# Supplementary Note: Stepwise Mutation of a Nanobody Against the PTS Fructose Transporter Subunit IIA from *Enterococcus*

Target, PTS fructose transporter subunit IIA: MRKIVIATHSMMAKGLKDTLEFIIGPQKSLLAITAYIDSDYSINQEIEQLFSDLAPDDELIVTVDLLGGSVSNAFSEQIGKDNFYLISGVNLPLLLELCLSGEQDTKKLIQKAMNSGNEGIVLVNELLEKTEEDDF

Binder, starting nanobody: QVQLVESGGGLVQAGGSLRLSCAASGFTGEVRLMYWYRQAPGKEREWVAAILTLLGLTEYADSVKGRFTISRDNAKNTVYLQMNSLKPEDTAVYYCYVYYGDEYWGQGTQVTVSA

Predicted structure:
């Protein structure tokens, strides 16, 4: 099974999960991890539990908020494990592609999702100007 | 009682067209995301297309992009797959799929494309 995790500092992961499921409906394989909400929080315990719950043929795609941040760095220690992928800079267009597409080639799916996430960040003002200029 | 019923399969020559239908019934709320999958003999089930009705978004597997069109009639709660420029490689049982608290699959409809 392909499992998708959103892991962020504070409540961002919950907000992204809630918004995404509002748009596409409930998703069984989508999990939100809201790191550092209280003083007793341990990201390493969350990561250990997450990996212990995986079946051998499960794929895990983790999306995090900040490249080089403490959440990203904690998950980076798991890089090298089979069927584990870590993406930083999560946004709604990236998540929408990950969940909407039925693409079975995981690396191809991830590239499509990264493209959607990057293409989803635009200065909309410039889109309107460019369209008018390209008309002739 | 939840049901997904596919129809419209058959035998067609390469280059031909078919239109598949999937009628959904028995769901207690709005189904927003619907899929087509297919399974060729001896192969794993593969994704073909998806439609998200809330935003009007569609997605296609690369192997069918430009040839297949997924659409939905919200009034009839029916999803369609228009298959044009069919190839022998498109031969498979086609399934419609919905996730709505649980996974729901139709019984499938056979599509056979002759050379």
């Amino acid at each position: 099974m392909r499992k998708i995790v959103i892991a962020t500092h504070s409540m961002m992961a919950k907000g992204l999960k809630d918004t995404l499921e509002f748009i596409i409906g409930p998703q069984k394989s989508l999990l939100a991890i809201t790191a550092y909400i209280d003083s007793d929080y341990s990201i390493n315990q969350e990561i250990e539990q997450l990996f212990s719950d995986l079946a051998p043929d499960d794929e895990l795609i983790v999306t995090v908020d900040l490249l080089g941040g403490s959440v990203s760095n904690a998950f980076s220690e798991q890089i090298g494990k089979d069927n584990f992928y870590l993406i930083s800079g999560v946004n709604l267009p990236l998540l929408l592609e990950l969940c909407l597409s039925g693409e079975q080639d995981t690396k191809k799916l991830i590239q499509k999702a990264m493209n959607s996430g990057n293409e989803g960040i635009v200065l909309v003002n410039e889109l309107l100007e460019k369209t008018e200029e390209d008309d002739f | 009682q939840v049901q997904l019923v596919e129809s419209g399969g058959g035998l067609v020559q390469a280059g031909g067209s078919l239109r598949l239908s999937c009628a959904a019934s028995g769901f207690t709320g709005e189904v927003r995301l619907m899929y087509w999958y297919r399974q060729a003999p001896g192969k794993e089930r593969e994704w073909v297309a998806a439609i998200l009705t809330l935003l009007g978004l569609t997605e296609y597997a690369d192997s069918v992009k430009g040839r297949f069109t997924i659409s939905r009639d919200n009034a009839k709660n029916t999803v369609y797959l228009q298959m044009n420029s069919l190839k022998p490689e498109d031969t498979a049982v086609y399934y419609c799929y919905v996730y709505y608290g649980d996974e729901y699959w139709g019984q499938g409809t056979q599509v056979t494309v002759s050379a």

All structures and binding outcomes below were computed from models of the target and binder together; none was measured. Residues are numbered sequentially along each chain.

## Round 1: R32Y/L52V

Two binder positions were mutated in the starting design. In CDR1, the R32 side chain hydrogen-bonded to the backbone of target F22 and lay against I24. In CDR2, L52 sat against target I23 and I24.

Affinity annotation (R32Y/L52V): a large predicted decline from the best design so far, which remained the starting design. The model could not place the variant reliably, so no new contacts could be read. Valine is smaller than leucine and may have filled the greasy surface less well, but the two mutations were not separated.

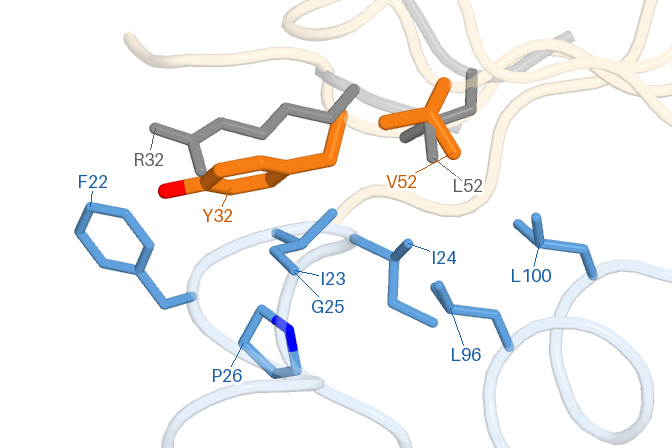
R32Y and L52V near target residues F22, I23, I24 and L100, with old side chains in gray, new ones in orange and the target in blue. Dashes in these pictures mark polar contacts in a single prediction; the description keeps to bonds found in a majority of the models.

## Round 2: L54V/E59S

Both mutations fell in CDR2. L54 rested on target I23. E59 lay along target L100, with its negative charge close to that of target E97.

With L54V/E59S adopted, the binder was predicted to bind the target much more loosely, and the pair was dropped. No dependable pose was obtained. Valine is shorter than leucine and brings no polar group in compensation, which may have weakened the contact with I23. Removing the like charge near E97 did not rescue the pair, though the share of each mutation is unknown.

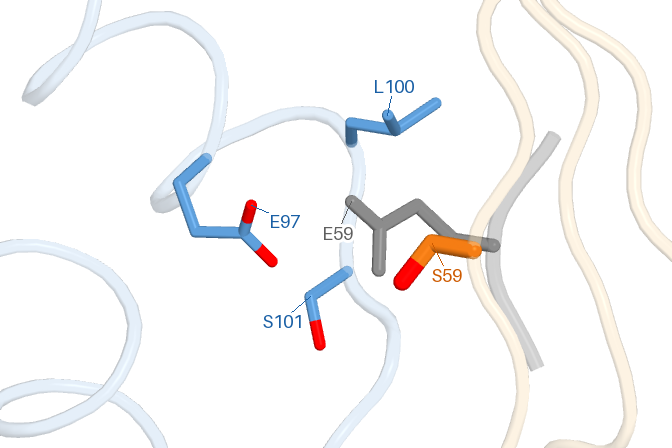
E59S beside target residues E97, L100 and S101.

## Round 3: L52F

L52 was mutated alone. As before, this CDR2 leucine sat against target I23 and I24.

Bearing the L52F substitution, the binder was predicted to bind the target far less strongly, and leucine was kept. The modelled position of the variant was too uncertain to show what phenylalanine touched. Phenylalanine is as nonpolar as leucine but bulkier, so a poor fit in the space available is a plausible reason.

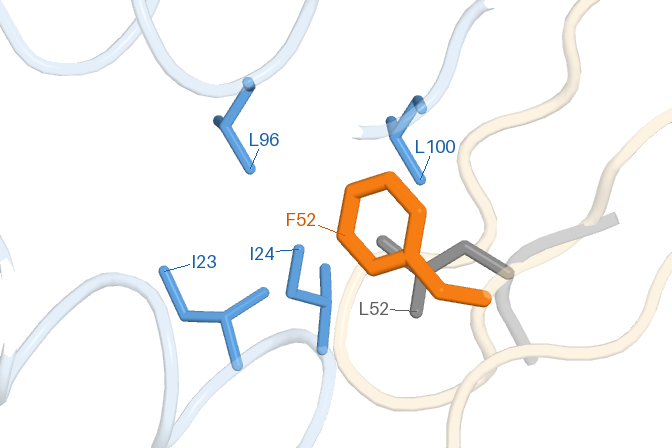
L52F beside target residues I23, I24, L96 and L100.

## Round 4: R32I/E59R

This round paired a CDR1 mutation with one in CDR2. R32 supplied the side-chain hydrogen bond to the backbone of target F22 and the contact with I24. E59 lay against target L100, near the like-charged E97.

For R32I/E59R, predicted binding to the target was far lower, and neither mutation was carried forward. The model settled on no clear arrangement. Arginine at 59 might have been expected to suit E97, but target K108 and K112 are also in this region, where binder D62 paired with them, and a new positive charge may have been repelled. Isoleucine also cannot replace the hydrogen bond from R32. The two effects cannot be told apart.

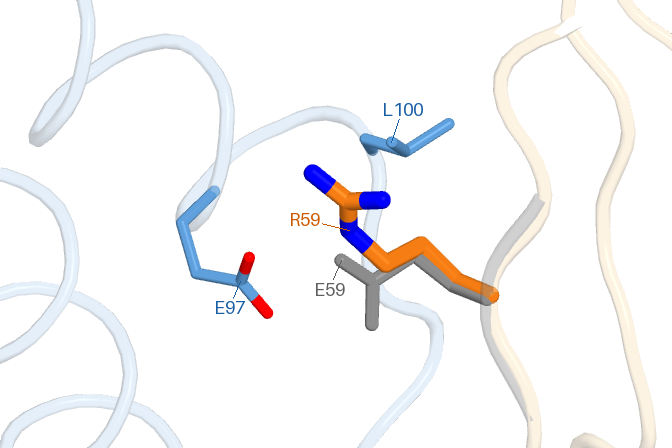
E59R laid onto the earlier design's pose, beside target residues E97 and L100.

## Round 5: Y35T

Y35, in CDR1, used its side chain to hydrogen-bond to the backbone of target C99.

For the Y35T variant, we'd expect binding to be far weaker than that of the best design so far, so Y35 stayed. No reliable contacts could be assigned to T35. Threonine keeps a hydroxyl group but is much smaller and has no aromatic ring, so it was probably too short to reach the same partner.

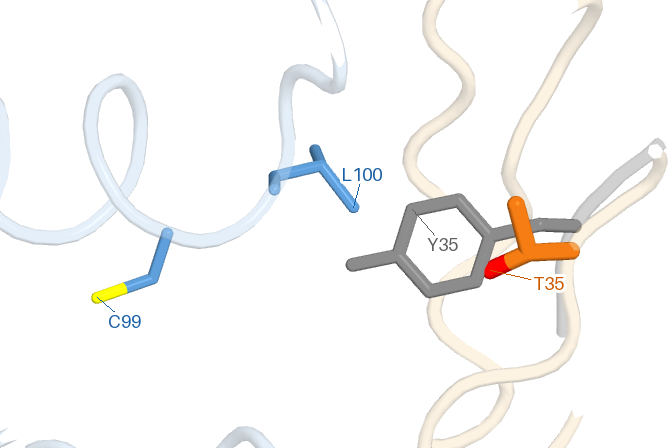
Y35T beside target residues C99 and L100.

## Round 6: R32V/L33F

Two neighboring CDR1 residues were mutated. R32 hydrogen-bonded through its side chain to the backbone of target F22 and lay against I24, while L33 sat against target L100.

Given R32V/L33F, the variant was expected to fall far short of the best design so far in binding the target, and it was set aside. Its pose was not trustworthy. Valine cannot make the hydrogen bond that arginine made, and the bulkier phenylalanine may have fitted poorly near L100; which mattered more is unresolved.

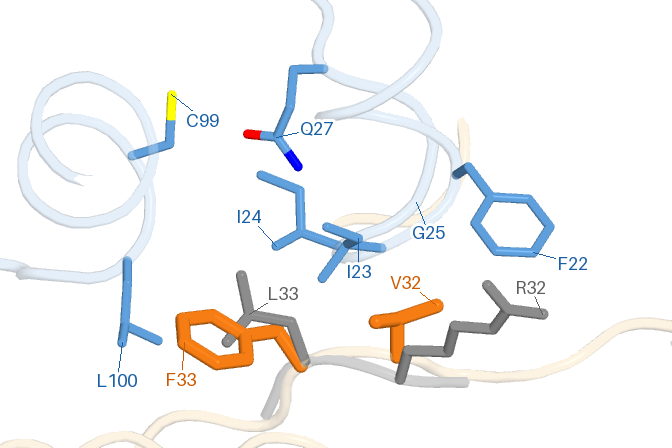
R32V and L33F laid onto the earlier design's pose, near target residues F22, I24 and L100.

## Round 7: L54N

L54 was mutated alone, still in the starting design. This CDR2 leucine made a nonpolar contact with target I23.

Affinity annotation (L54N): a predicted improvement over the best design so far. L54N was carried forward. The N54 side chain formed a hydrogen bond to the backbone of target I23, and binder R32 gained one to the same backbone. Binder L52 and L55 lost their contacts with I23. The likely reason is that a polar amide could satisfy exposed backbone here, which outweighed the nonpolar contact given up.

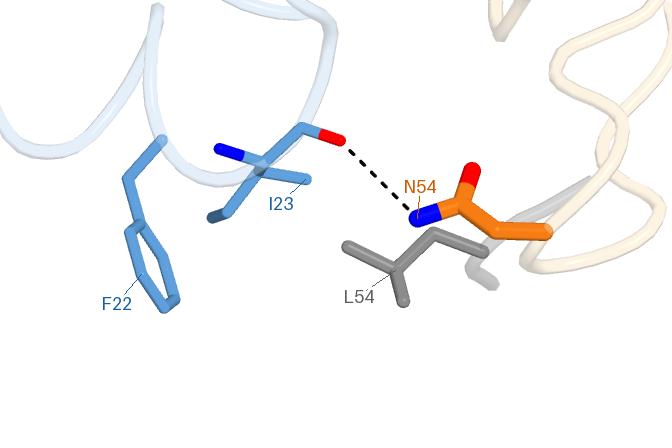
L54N beside target residues F22 and I23.

## Round 8: L33S

In the design now carrying N54, L33 of CDR1 touched both target I24 and L100.

With L33S adopted, the binder was predicted to bind the target much more loosely, and L33 was retained. The model offered no convincing pose. Serine is small and polar, so it probably left the nonpolar surface of I24 and L100 poorly covered.

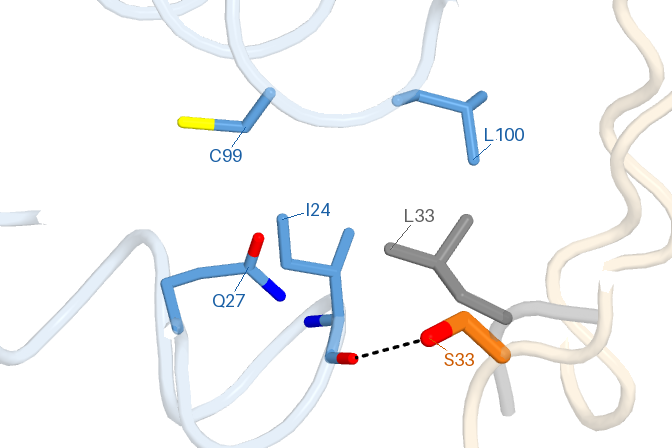
L33S beside target residues I24, Q27, C99 and L100.

## Round 9: L33M/Y99R

L33 was mutated again, together with Y99 of CDR3. L33 touched target I24 and L100; Y99 lay against target P26, Q27 and K28.

Bearing the L33M/Y99R substitutions, the binder was predicted to bind the target more strongly, and both were carried forward. M33 kept I24 and L100 and added Q27. The R99 side chain hydrogen-bonded to the backbone of target C99. Binder Y35 gained a side-chain hydrogen bond to the backbone of L100 and also packed against that residue, which L52 now reached too. In exchange, W47 lost its contact with S101 and E103 its salt bridge with K28, while binder K65 no longer sat near the like-charged K112. Methionine is nonpolar and flexible, which may have helped it follow this surface, but the gain belongs to the pair.

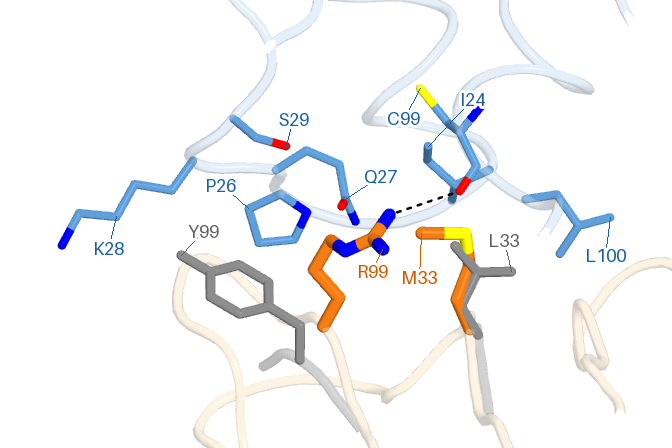
L33M and Y99R near target residues I24, Q27, K28, C99 and L100.

## Round 10: R32N

R32 was mutated alone. Its side chain now hydrogen-bonded to the backbone of both target F22 and I23, and it still lay against I24.

For R32N, predicted binding to the target was higher, and the mutation was carried forward. N32 itself made only slight contact with I23, so its own contacts do not explain the gain. The changes lay elsewhere: binder L57 reached target L100, R99 hydrogen-bonded to Q27, and Y100 packed against G25, while G101 lost a backbone-to-backbone hydrogen bond with K28. The shorter, uncharged side chain may have allowed this resettling.

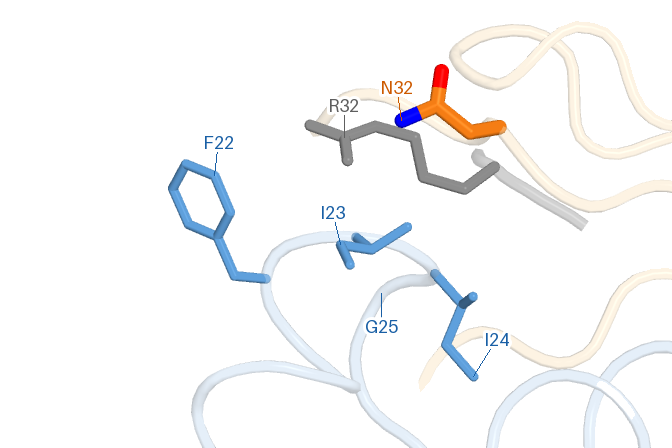
R32N beside target residues F22, I23, I24 and G25.

## Round 11: Y100D

Y100, in CDR3, packed against target G25 and P26.

For the Y100D variant, we'd expect binding to be far weaker than that of the best design so far, and Y100 was kept. No firm pose emerged for D100. Aspartate is small, charged and not aromatic, so it probably could not replace the broad contact that tyrosine made with the glycine and proline.

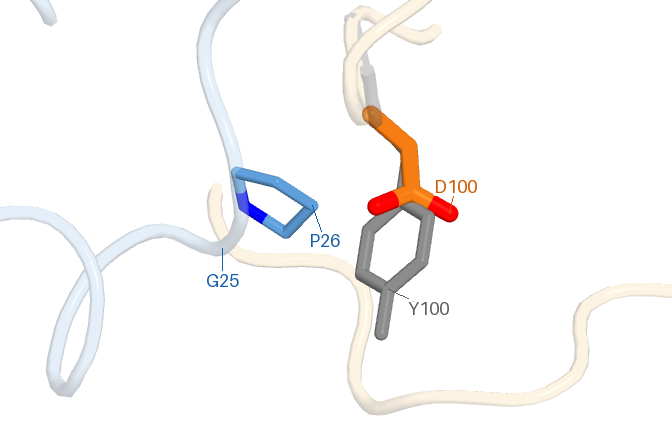
Y100D laid onto the earlier design's pose, beside target residues G25 and P26.

## Round 12: L52Y

L52 was mutated again. In the current design, this CDR2 leucine lay against target I24 and L100.

Given L52Y, the variant was expected to fall far short of the best design so far in binding the target, and L52 stayed in place. The contacts of Y52 could not be determined with confidence. Tyrosine is larger than leucine and carries a polar hydroxyl group, either of which may have suited this nonpolar spot badly.

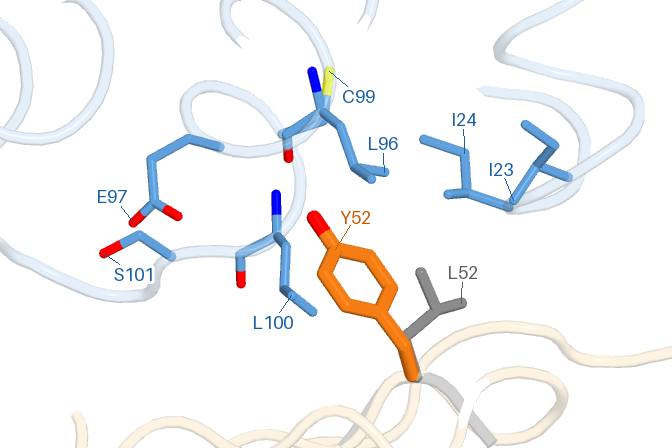
L52Y laid onto the earlier design's pose, near target residues I23, I24, L96 and L100.

## Round 13: L52F/N54L

Two CDR2 residues were mutated together. L52 touched target I24 and L100, and the N54 side chain hydrogen-bonded to the backbone of I23. N54L restored the starting residue.

Affinity annotation (L52F/N54L): a large predicted decline from the best design so far, which was left unchanged. The pose was again unreliable. Leucine cannot make the side-chain hydrogen bond that asparagine made, and phenylalanine may have been too bulky, but this round does not separate the two.

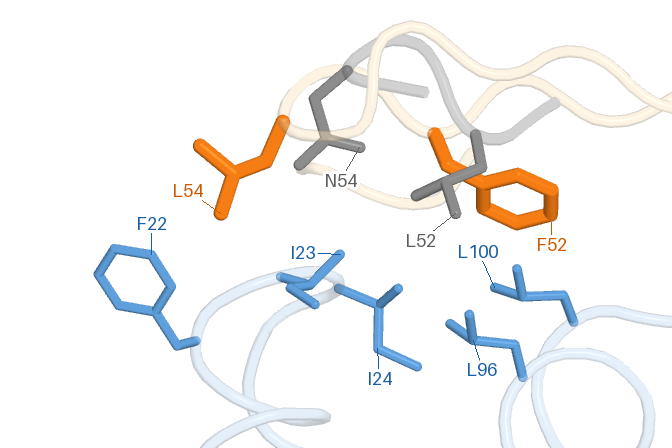
L52F and N54L near target residues I23, I24, L96 and L100.

## Round 14: L52I/Y100W

This round joined CDR2 to CDR3. L52 lay against target I24 and L100, and Y100 against target G25 and P26.

With L52I/Y100W adopted, the binder was predicted to bind the target much more loosely, and neither mutation was kept. Here the variant's contacts could be read, and both new residues touched the same target residues as the old ones. N32 gained a side-chain hydrogen bond to the backbone of I23, A50 reached L100, and L55 reached L96. W47 lost its backbone hydrogen bond to Q104, L57 its contact with L100, and E59 its contact with S101. These losses may have contributed, but the contacts do not clearly explain so large a drop.

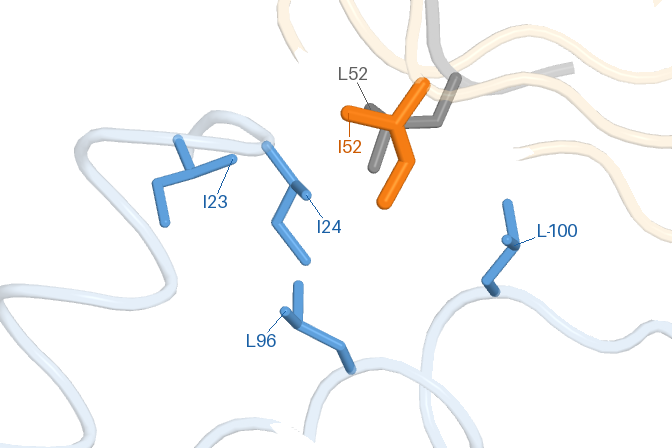
L52I beside target residues I23, I24, L96 and L100.

## Round 15: L52Q

L52 was mutated alone once more, from its position against target I24 and L100.

Bearing the L52Q substitution, the binder was predicted to bind the target far less strongly, and leucine remained. The model gave no settled view of Q52. Glutamine has a polar amide, which was probably a poor match for the nonpolar side chains of I24 and L100.

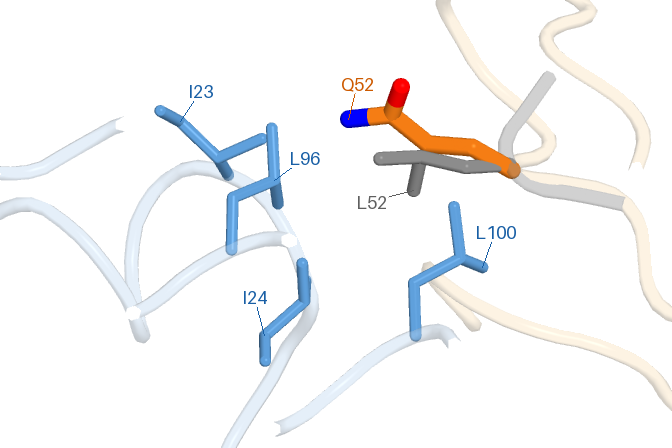
L52Q laid onto the earlier design's pose, near target residues I23, I24, L96 and L100.

## Round 16: L57Y/D102E

L57, in CDR2, packed against target L100. D102, in CDR3, formed a salt bridge with target K28.

For L57Y/D102E, predicted binding to the target was lower, and the pair was not adopted. Y57 still packed against L100 and E102 still paired with K28, so the listed contacts do not explain the decline, nor do they show which mutation caused it.

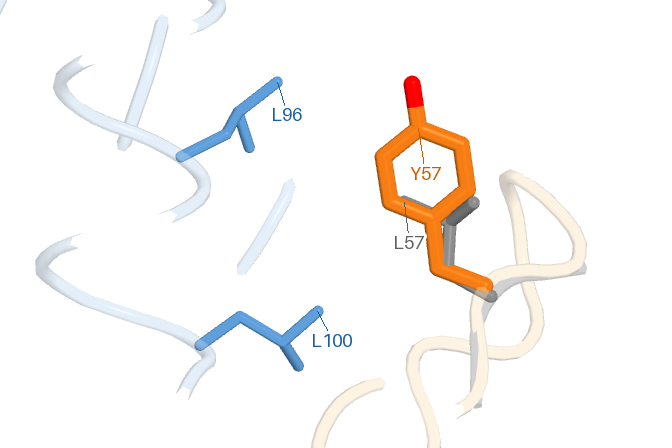
L57Y beside target residues L96 and L100.

## Final design

The best design overall was the one reached in round 10, carrying R32N, L33M, L54N and Y99R. It was predicted to bind far more strongly than the starting design, with a confidently modelled interface.

Final design: QVQLVESGGGLVQAGGSLRLSCAASGFTGEVNMMYWYRQAPGKEREWVAAILTNLGLTEYADSVKGRFTISRDNAKNTVYLQMNSLKPEDTAVYYCYVRYGDEYWGQGTQVTVSA

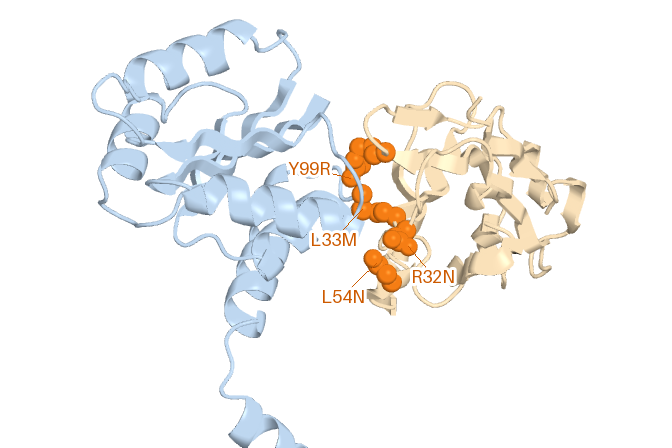
The whole final complex, with the target in pale blue, the binder in pale orange and the side chains that differ from the start as orange spheres.

## What this target wants from a binder

The predictions favor a nonpolar center facing target I24 and L100. Binder position 52 should stay leucine: V, F, Y, I and Q all accompanied large predicted losses, with F, Y and Q failing on their own. Position 33 also favors a flexible nonpolar residue. Methionine was accepted alongside Y99R, serine failed alone, and phenylalanine failed in a pair.

Around that center, the predictions favor side chains that hydrogen-bond to exposed target backbone. N54 does this at I23, Y35 at C99 and L100, and R99 at C99. L54N helped on its own, and Y35T was costly on its own. The benefit of R99 cannot be separated from that of M33.

At position 32, a small polar asparagine was favored over arginine, although its direct contact was slight. Tyrosine, isoleucine and valine there all accompanied large losses, each beside another mutation.

Position 100 favors an aromatic residue against G25 and P26. Aspartate failed alone; tryptophan kept the contacts but was tested only with L52I, so it remains unresolved.

Charge should be matched to the target's lysines. In the final model, D102 pairs with K28, D62 with K108 and E59 with K112. E59 is best left in place despite its closeness to E97, since both serine and arginine there came with large losses, though always in pairs. L57 and D102 are also safer unchanged, with the same caution about paired mutations.

The main things to avoid are polar or bulkier replacements at 52, a small polar residue at 33, and the loss of the aromatic side chain at 35 or 100. Preserved contacts alone are not sufficient grounds for accepting a mutation, as rounds 14 and 16 showed.